# Antibody recognition of a YgiT-type zinc finger protein

The target is a YgiT-type zinc finger protein from Enterococcus.

Target sequence: MKCNVCKTKMKDATTEIEVLVKGRKVKALNVPAYNCPNCDEIRMDELIEKLVQTYAKGSKEATFDFAEVKPRGVGITLGKK

Starting antibody Fv, numbered sequentially along each chain: VH: QVQLVQSGAEVKKPGSSVKVSCKASGGTLKKKFISWVRQAPGQGLEWMGWILAKIGKTNYAQKFQGRVIITADESSNTAYMELNSLKSEDTAVYYCAKLPHFALFPHLTLPSQQDSIWGQGTMVTVSS VL: DIVLTQTPLSLPVSLGDQASISCRSSQSFLDDYGNTNIHWYLQKPGQSPKLLIYKVLWRASGVPDRFSGSGSGTDFTLKISRVEAEDLGVYFCSQTDEGLPVTFGAGTKLELK

A model of the two together, with the target as the first chain:
């Protein structure tokens, strides 16, 4: 994964993400990402961005930990506790 | 909680140069894009260029190309803007700022991406 | 360069009025992620600009919900549902599209009648 601005190889990281869901903000913690060693550029795999959106839409909480969400059957289940 | 504190007001003669400083506190400039924006009295905002302090990469507005030099000193956590060959039209308040930058889908944002941080401004008056 | 045209340039109001400010871009634009990077600032006299709205519709931290942004394509709007005294000043739209110079609208002065 290369930085769009610096063209440098990006490093594995985790980050916080805010998601707007029907006018409310939901925060996702510990989301897998890539950061640039030279600037504040962050990139994510498209699948991870889609999962964050899906988890946020299903969350009743203002904040959830992406690393602790468990799949359930064919659906996606956000942490109940 | 990064703050940008700029050097004091300056009065300059036409044909001279000015160098304005912008010191960050409460965080580092290291990985940030720092822009310089000016505002002539009673006028709008005009972007001059930015620097990425970590690697010294710059991007200048075409209007200022050849007259502006933007630099950064990572060890002092300070960015600088130098404007050469001053004219009376260069009389303005000069701001340093971290402007919004976004690299995610429209309904996602990073907390750090939503920040916009402006220095207090530096009045530069060019008069004969 | 993207030119941003604001209307009106002066907007006289009474406190409690709804206010609406237009920003029109010379071309439509989307970044690689599908964002339209139109932002709104308020500048009060003697102060630096303060970010109100980013990416058309997102309120910045600490901005009251009486401020809202909308728009698409080339037409964007900032609305204030009930003007308060602290809202008076000059409003600027701005764009930060990748690979283009940052540009600002000329400003809209929100002032008492």
């Amino acid at each position: 994964m290369k930085c769009n601005v610096c063209k440098t190889k990006m490093k594995d990281a985790t980050t916080e993400i805010e998601v707007l869901v029907k006018g409310r903000k939901v925060k996702a913690l510990n989301v897998p990402a890539y950061n640039c060693p030279n600037c504040d550029e962050i990139r994510m795999d498209e699948l991870i961005e889609k999962l964050v959106q899906t988890y946020a839409k299903g969350s009743k909480e203002a904040t959830f930990d992406f690393a602790e969400v468990k799949p359930r059957g064919v659906g996606i289940t956000l942490g109940k506790k | 909680q990064v703050q940008l504190v700029q050097s004091g007001a300056e009065v300059k003669k036409p044909g001279s140069s000015v160098k304005v400083s912008c010191k960050a506190s409460g965080g580092t400039l290291k990985k940030k894009f720092i822009s310089w924006v000016r505002q002539a009295p009673g006028q709008g905002l005009e972007w001059m260029g930015w620097i990425l302090a970590k690697i010294g990469k710059t991007n200048y507005a075409q209007k200022f190309q050849g007259r502006v030099i933007i630099t950064a000193d990572e060890s002092s956590n300070t960015a600088y803007m130098e404007l050469n060959s001053l004219k009376s039209e260069d009389t303005a308040v000069y701001y340093c700022a971290k402007l919004p930058h976004f690299a995610l889908f429209p309904h996602l944002t990073l907390p750090s991406q939503q920040d916009s941080i402006w220095g207090q401004g530096t009045m530069v008056t060019v008069s004969s | 360069d993207i030119v941003l045209t604001q209307t009106p340039l002066s907007l006289p109001v009474s406190l409690g009025d709804q206010a609406s400010i237009s920003c029109r871009s010379s071309q439509s634009f989307l970044d690689d992620y599908g964002n339209t990077n139109i932002h709104w600032y308020l500048q009060k006299p003697g102060q630096s600009p303060k970010l109100l709205i980013y990416k058309v519709l997102w309120r910045a931290s600490g901005v009251p919900d009486r401020f809202s942004g909308s728009g698409s394509g080339t037409d964007f709007t900032l609305k204030i549902s009930r003007v308060e005294a602290e809202d008076l000043g000059v409003y600027f739209c701005s764009q930060t599209d990748e690979g283009l110079p940052v540009t600002f609208g000329a400003g809209t002065k929100l002032e008492l009648k």

All structures here are computed, and every binding outcome is a prediction drawn from them rather than a measurement.

## The light-chain edge and the heavy-chain loops

The first variant changes light Leu57 to Tyr, and scoring against the target places it about level with the starting sequence in predicted binding. In CDR-L2, the leucine only grazes target Leu20, whereas the larger ring rests against it. This added contact brings no evident benefit, and the starting sequence remains the working design.

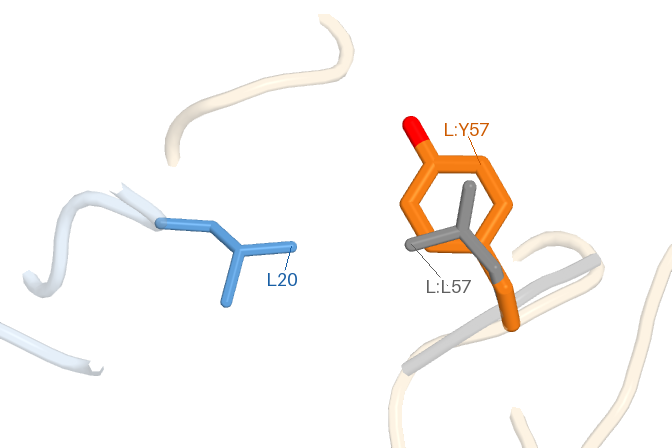
Light Leu57 to Tyr beside target Leu20, with the old side chain in gray, the new one in orange and target residues in blue. Throughout, dashed lines are the polar contacts of just the one model drawn; the text goes by what most predictions agree on, which may be fewer bonds.

The sequence containing heavy Lys32 to Arg and heavy His101 to Leu is predicted to bind more loosely. In the working design, Lys32 of CDR-H1 forms a salt bridge with target Asp40, and His101 of CDR-H3 lies just within reach of target Glu41. Arginine keeps the charge, while leucine puts a nonpolar group near a carboxylate. The variant has no reliable modelled pose, so the cause stays open, and neither replacement is kept.

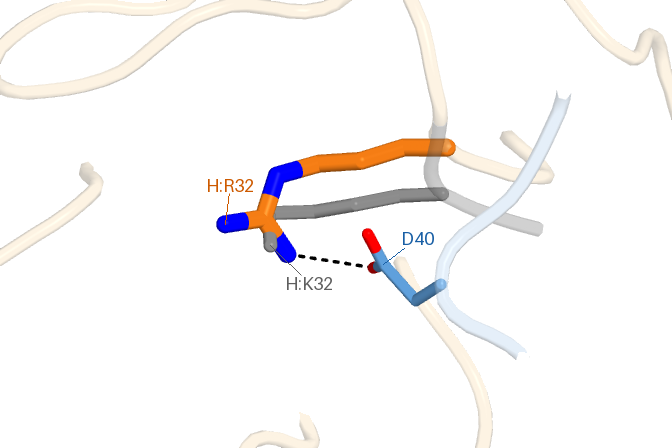
Heavy Lys32 to Arg, shown with target Asp40.

Replacing heavy Lys54 with Leu and heavy Leu108 with Ser greatly weakens predicted binding. Lys54, in CDR-H2, hydrogen bonds to the backbone of target Pro37 and lies against Asn38. Leu108, in CDR-H3, sits among target Ile17, Val19, Glu49 and Gln53, where a strand meets a helix. Leucine cannot supply the lysine's side-chain hydrogen bond, and serine offers little nonpolar surface. Either loss could matter, but no dependable pose emerges, and both are dropped.

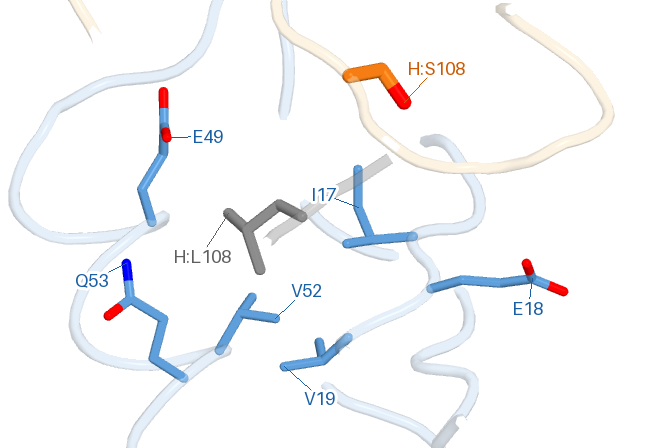
Heavy Leu108 to Ser, overlaid on the earlier design's pose, with target Ile17, Val19, Glu49 and Gln53.

Our model suggests that heavy Lys31 to Val with heavy Phe105 to His severely hinders recognition. Lys31 lies along target Pro37 to Cys39 and hydrogen bonds to the backbone at Cys36 and Asp40, while Phe105 rests on target Glu46 and Glu49. The model cannot place this variant with confidence, leaving the two effects unresolved. The working design is unchanged.

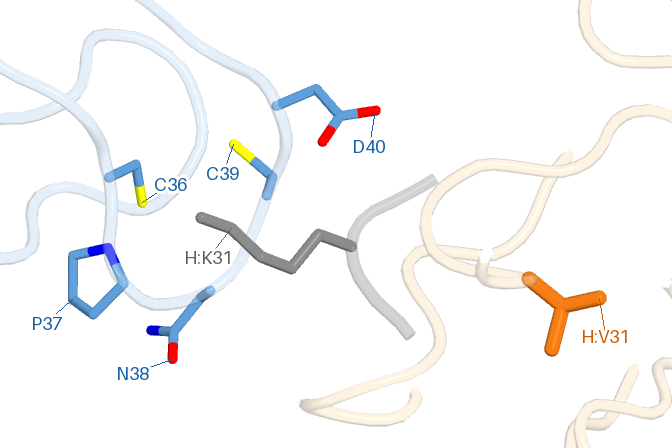
Heavy Lys31 to Val, overlaid on the earlier design's pose, with target Cys36 to Asp40.

## CDR-H3 along the target's strand and helix

Heavy Thr109 to Val together with heavy Gln114 to Arg, when compared with the working design, produces tighter predicted binding. Residue 109 pairs backbone to backbone with target Glu18 both before and after, and valine is well suited to an extended strand. Gln114 has no persistent contact, while the arginine comes near the like charge of target Lys27. Elsewhere, heavy Ile55 gains target Cys6, but heavy His107 loses its backbone bond to target Leu20 and heavy Leu110 leaves target Thr15. These contacts do not clearly explain the gain. Both replacements enter the working design.

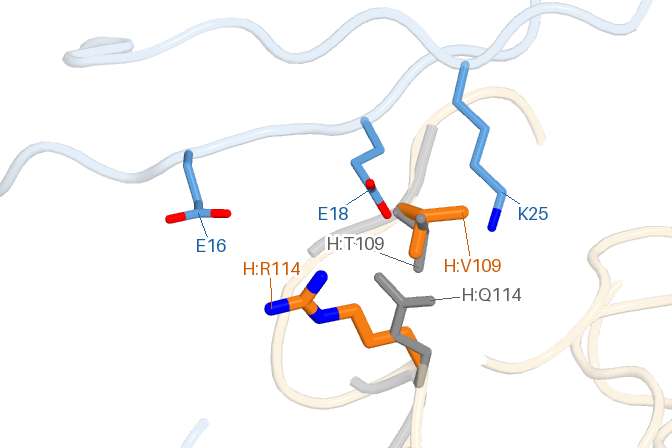
Heavy Thr109 to Val and Gln114 to Arg, with target Glu16, Glu18 and Lys25.

The next variant combines heavy Lys31 to Asn, Ala103 to Thr and Phe105 to Gly, and scoring places it above the working design in predicted binding. Asn31 trades the lysine's broad contact for a hydrogen bond to target Asp40. Where Ala103 makes no lasting contact, threonine leans on target Glu41 and hydrogen bonds to the backbone of Ile42. Gly105 gives up the ring's packing, by now on target Ile42 to Met44 and Glu49, and bonds to Glu49 through its backbone.

Nearby, heavy Leu104 settles on target Met44, and heavy His107 and Leu110 recover their lost contacts. The loop may seat better with a polar anchor at 103 and less bulk at 105, although no single replacement can be credited. All three are carried forward.

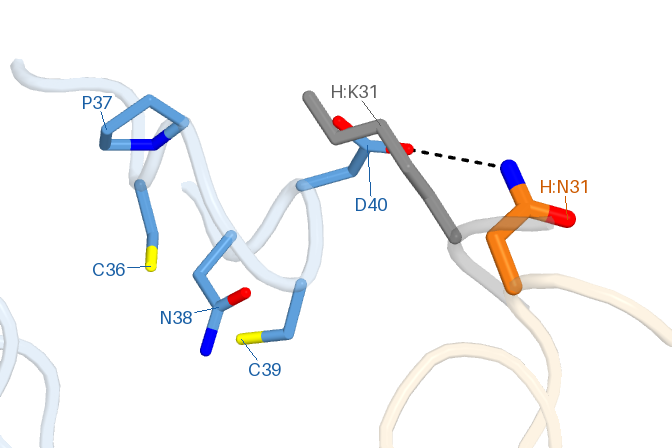
Heavy Lys31 to Asn, with target Cys36 to Asp40.

The sequence containing heavy Gly105 to Asn and light Glu98 to Gln is predicted to bind much more loosely. Asn105 loses the backbone bond to target Glu49 and only skims Glu49 and Gln53. In CDR-L3, Gln98 packs against target Val5, which the glutamate merely brushes. Heavy Lys32 regains its salt bridge to target Asp40, but heavy Leu104 and Leu110 lose target Met44 and Ile17, respectively. This suggests a disturbed CDR-H3, perhaps because glycine permits a backbone shape that asparagine adopts less easily. The pair is set aside.

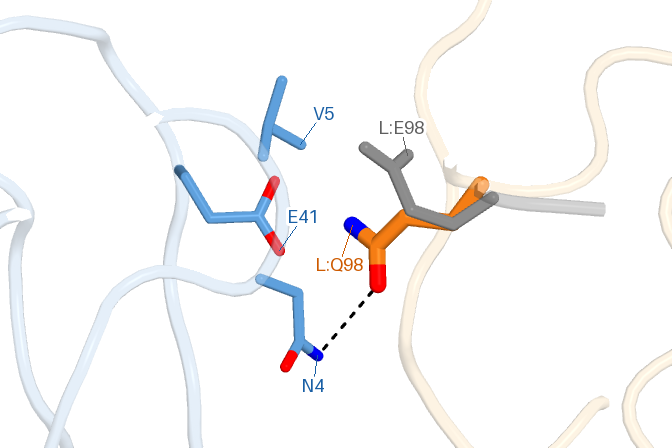
Light Glu98 to Gln, with target Asn4, Val5 and Glu41.

Changing heavy Leu108 to Ala, heavy Val109 to Thr and light Ile38 to Leu sharply weakens predicted binding. Leu108 fills the space bounded by target Ile17, Val19, Glu49, Val52 and Gln53, whose walls alanine hardly reaches. Thr109 keeps the backbone pairing with target Glu18, and light residue 38 has no regular target contact in either form. An underfilled hydrophobic site is a plausible cause, consistent with the earlier serine variant, though Leu108 is not changed alone in either. None of the three is retained.

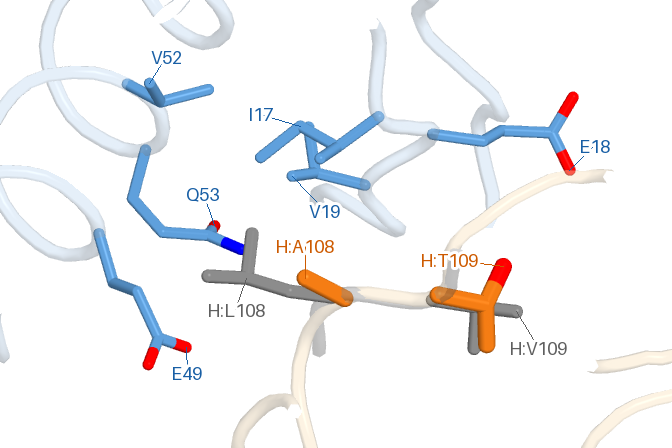
Heavy Leu108 to Ala and Val109 to Thr, with target Ile17 to Val19, Glu49, Val52 and Gln53.

Our model suggests that heavy Leu52 to Tyr, heavy Thr103 to Ile and light Tyr33 to Val together strongly hinder recognition. In the working design, Leu52 contacts target Cys39, Thr103 bonds to the backbone of target Ile42, and Tyr33 bonds to target Asn4 while lying against Arg43. The variant removes two hydroxyl groups and adds bulk beside the cysteine. Without a trustworthy pose these effects cannot be separated, and the working design stands.

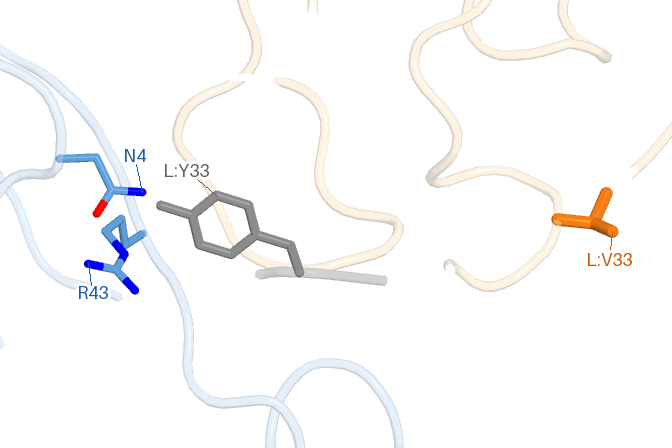
Light Tyr33 to Val, overlaid on the earlier design's pose, with target Asn4 and Arg43.

Heavy Leu110 to Tyr, set against the working design, produces tighter predicted binding. The leucine touches target Thr15, Ile17 and Ile42, and the tyrosine keeps the two isoleucines. Heavy Leu104 gains target Ile42 and Arg43, and heavy Asn31 switches to a backbone pairing with target Asp40, while heavy Leu108 loses target Gln53 and light Trp58 loses target Glu18. Since tyrosine finds no new partner, the benefit may come from how the surrounding loop settles. Tyr110 joins the working design.

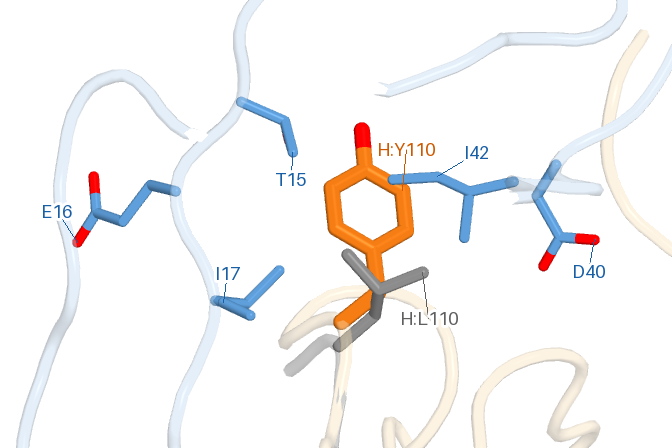
Heavy Leu110 to Tyr, with target Thr15 to Ile17, Asp40 and Ile42.

## The acidic loop and the Glu18 strand

Scoring of heavy His101 to Arg places it above the working design in predicted binding. Histidine makes only glancing contact with target Asp40, whereas arginine forms salt bridges with both Asp40 and Glu41. Its longer, dependably positive side chain suits these adjacent carboxylates, which probably accounts for the gain. At target Glu18, light Trp58 regains contact as heavy Pro111 loses it. Arg101 is carried forward.

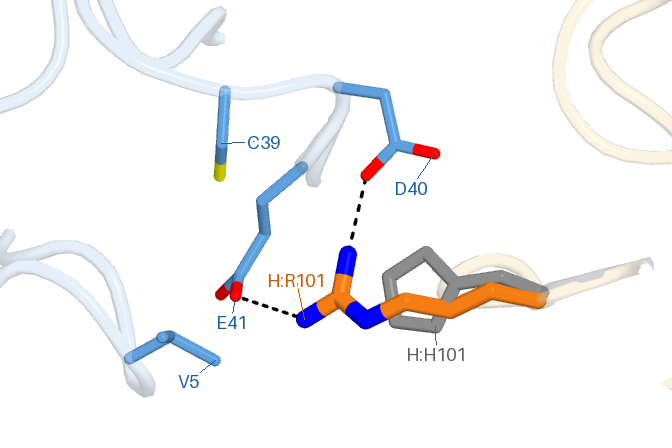
Heavy His101 to Arg, with target Val5, Cys39, Asp40 and Glu41.

The sequence containing light Tyr54 to Ala is predicted to bind far more loosely. This framework tyrosine has only slight contact with target Glu18 and Lys25, and alanine has none that persists. The wider changes are in the heavy chain: Arg114 loses the salt bridge it now makes with target Glu18, Tyr110 leaves target Ile17, and Phe33 leaves target Asp40. The ring may therefore support the binding loops more than it binds the target itself. Tyr54 stays.

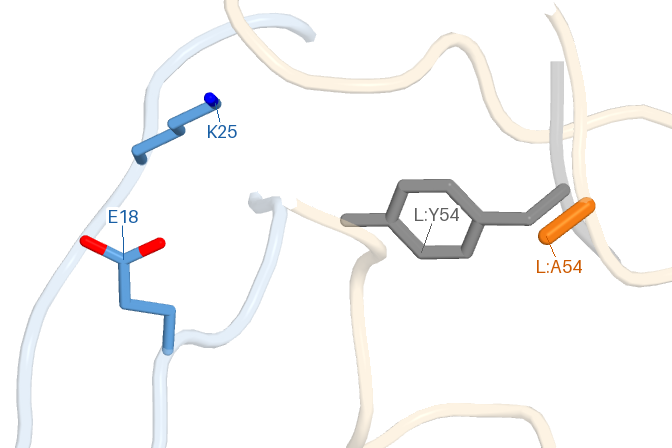
Light Tyr54 to Ala, with target Glu18 and Lys25.

Heavy Val109 to Trp substantially weakens predicted binding. Tryptophan preserves the backbone pairing with target Glu18 and adds packing and another hydrogen bond there. However, heavy Lys54 and Gln113 lose their bonds to the target backbone at Pro37 and Asp40, heavy Tyr110 loses target Ile17, and heavy Arg114 approaches the like charge of target Lys25. The large ring seems to make its local contacts at the expense of the overall fit, and valine is retained.

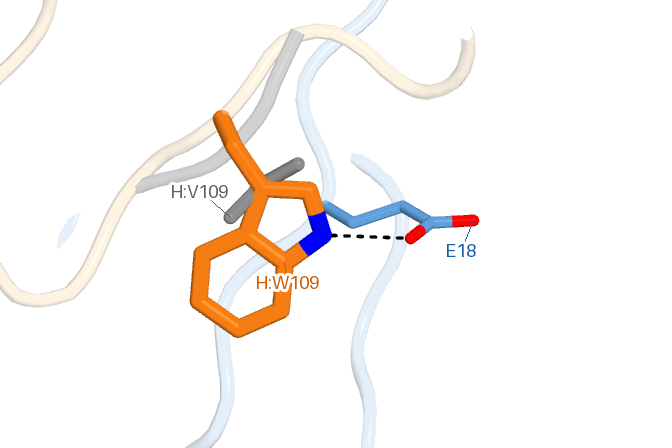
Heavy Val109 to Trp, with target Glu18.

Our model suggests that heavy Lys54 to Ser, heavy Gly105 to Arg and light Tyr54 to Lys markedly hinder recognition. Ser54 still touches target Asn38 and bonds to its backbone instead of that of Pro37. Arg105 forms a salt bridge with target Glu49, which the glycine now scarcely reaches, while light Lys54 holds no contact. Heavy Phe33, Thr103 and Leu104 lose packing on target Asp40, Glu41 and Ile42, respectively. Given the alanine variant, removing the light-chain tyrosine could be enough to explain the result. The working design keeps all three of its residues.

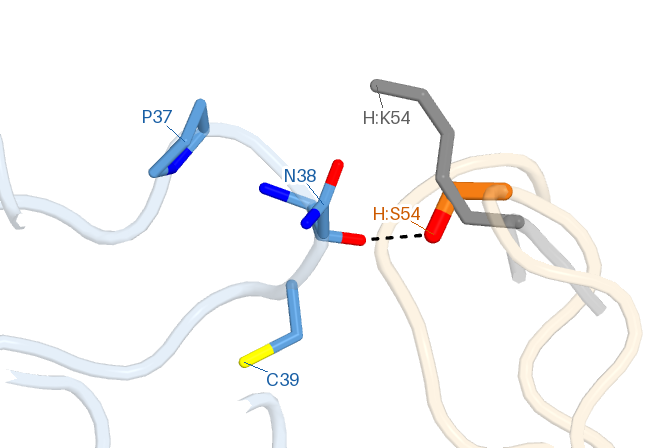
Heavy Lys54 to Ser, with target Pro37, Asn38 and Cys39.

## The cysteine loops and the surface around Ile42

Heavy Phe33 to Trp, compared with the working design, produces looser predicted binding. The phenylalanine in CDR-H1 spans target Val5, Cys39 and Asp40, but tryptophan keeps only Val5. Heavy Lys54 also loses its bond to the backbone of target Pro37. The site appears to fit a single ring better than a fused pair, and Phe33 remains.

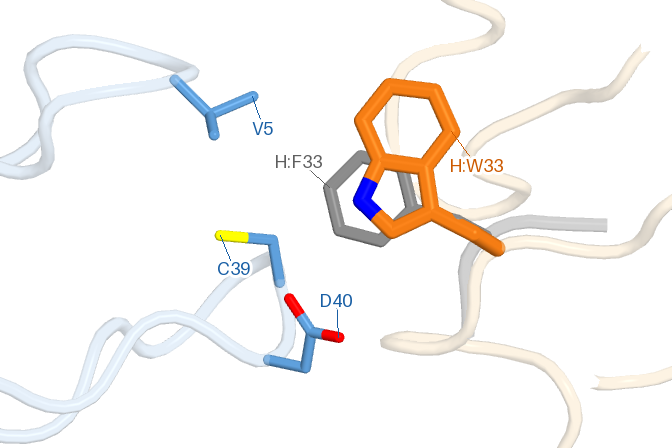
Heavy Phe33 to Trp, with target Val5, Cys39 and Asp40.

Scoring of heavy Thr103 to Asp puts it far below the working design in predicted binding. The threonine's packing on target Glu41 and bond to the Ile42 backbone give way to a carboxylate close to Glu41. Heavy Leu104 loses target Ile42 and Arg43, and heavy Phe33 loses target Asp40. Charge repulsion and the missing hydrogen bond are the likely causes, apparently outweighing new contacts at target Thr15 and Glu16. Threonine is kept.

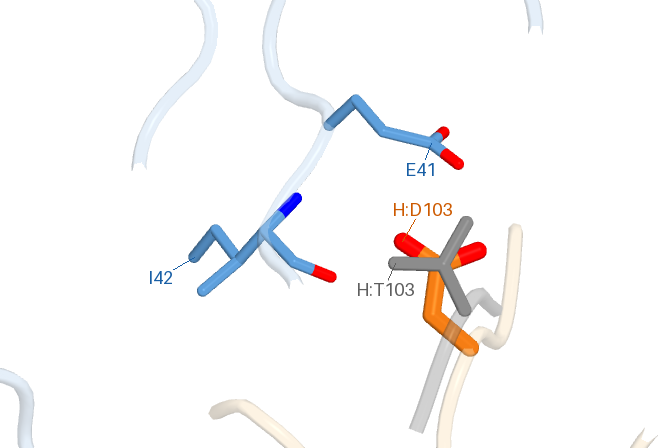
Heavy Thr103 to Asp, with target Glu41 and Ile42.

The sequence containing heavy Leu52 to Thr, Arg101 to His and His107 to Phe is predicted to bind more loosely. Thr52 has only marginal contact with target Val5 and Cys39, where leucine packs on the cysteine. His101 forfeits both salt bridges to target Asp40 and Glu41. Phe107 maintains the backbone pairing with target Leu20 but loses the histidine's contact with Gln53. Reversing Arg101, a predicted gain on its own, probably contributes, and the variant is not adopted.

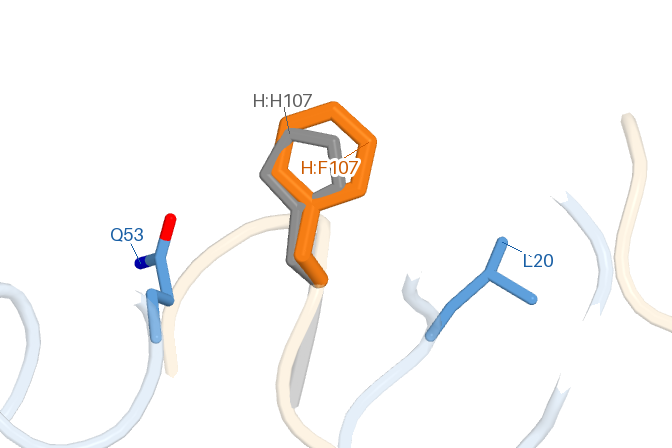
Heavy His107 to Phe, with target Leu20 and Gln53.

Heavy Tyr110 to Asn leaves predicted binding essentially unchanged. Asparagine gives up target Ile17, keeps Ile42, and hydrogen bonds to Thr15 and the backbone of Glu16, while heavy Pro111 gains contact with target Glu16. Polar bonds seem to compensate for the lost packing, so an aromatic ring is not essential here. With no clear advantage to the change, Tyr110 stays.

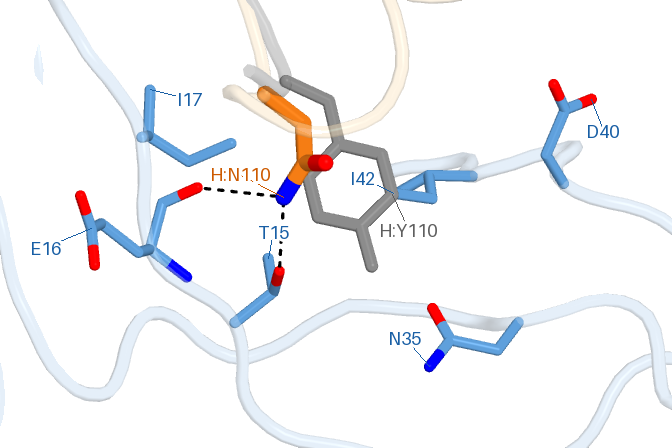
Heavy Tyr110 to Asn, with target Thr15 to Ile17, Asn35, Asp40 and Ile42.

## What the target asks of a binder

The best design overall is the one completed by heavy His101 to Arg. It also carries heavy Lys31 to Asn, Ala103 to Thr, Phe105 to Gly, Thr109 to Val, Leu110 to Tyr and Gln114 to Arg, with the light chain unchanged. Its interface is modelled with confidence, and it is predicted to bind far better than the starting antibody.

Final sequence: VH: QVQLVQSGAEVKKPGSSVKVSCKASGGTLKNKFISWVRQAPGQGLEWMGWILAKIGKTNYAQKFQGRVIITADESSNTAYMELNSLKSEDTAVYYCAKLPRFTLGPHLVYPSQRDSIWGQGTMVTVSS VL: DIVLTQTPLSLPVSLGDQASISCRSSQSFLDDYGNTNIHWYLQKPGQSPKLLIYKVLWRASGVPDRFSGSGSGTDFTLKISRVEAEDLGVYFCSQTDEGLPVTFGAGTKLELK

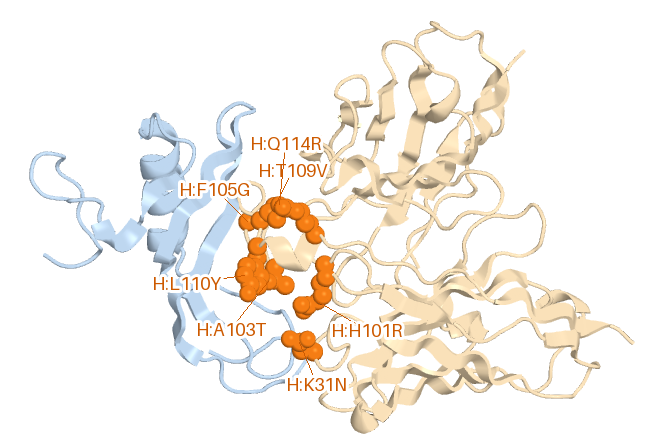
The whole final complex, with the target in pale blue, the binder in pale orange and side chains that differ from the start as orange spheres.

The predictions favor a CDR-H3 that joins the target's acidic loop to its strand and helix. At target Asp40 and Glu41, they favor a long positive side chain, heavy Arg101, beside a small neutral hydrogen-bonding residue, heavy Thr103. Along the strand, heavy His107 and Val109 pair with the backbone of target Leu20 and Glu18, and heavy Arg114 meets the Glu18 carboxylate. Leucines at heavy 104 and 108 cover target Ile42 to Met44 and the patch around Ile17 and Val19. Heavy 110 accepts either tyrosine or asparagine, while the case for glycine at heavy 105 rests on combined replacements.

Around the cysteine loops, the favored arrangement has heavy Phe33, Leu52 and Ile55 providing nonpolar cover, with heavy Lys54 and Lys57 bonding to the target backbone. The light chain contributes Tyr33 at target Asn4, Trp58 on the strands, and the framework Tyr54 as a likely support.

The predictions disfavor negative charge at heavy 103, tryptophan at heavy 33 or 109, loss of the ring at light 54 and, less certainly, small side chains at heavy 108. An added contact appears to help only when the rest of the interface stays seated.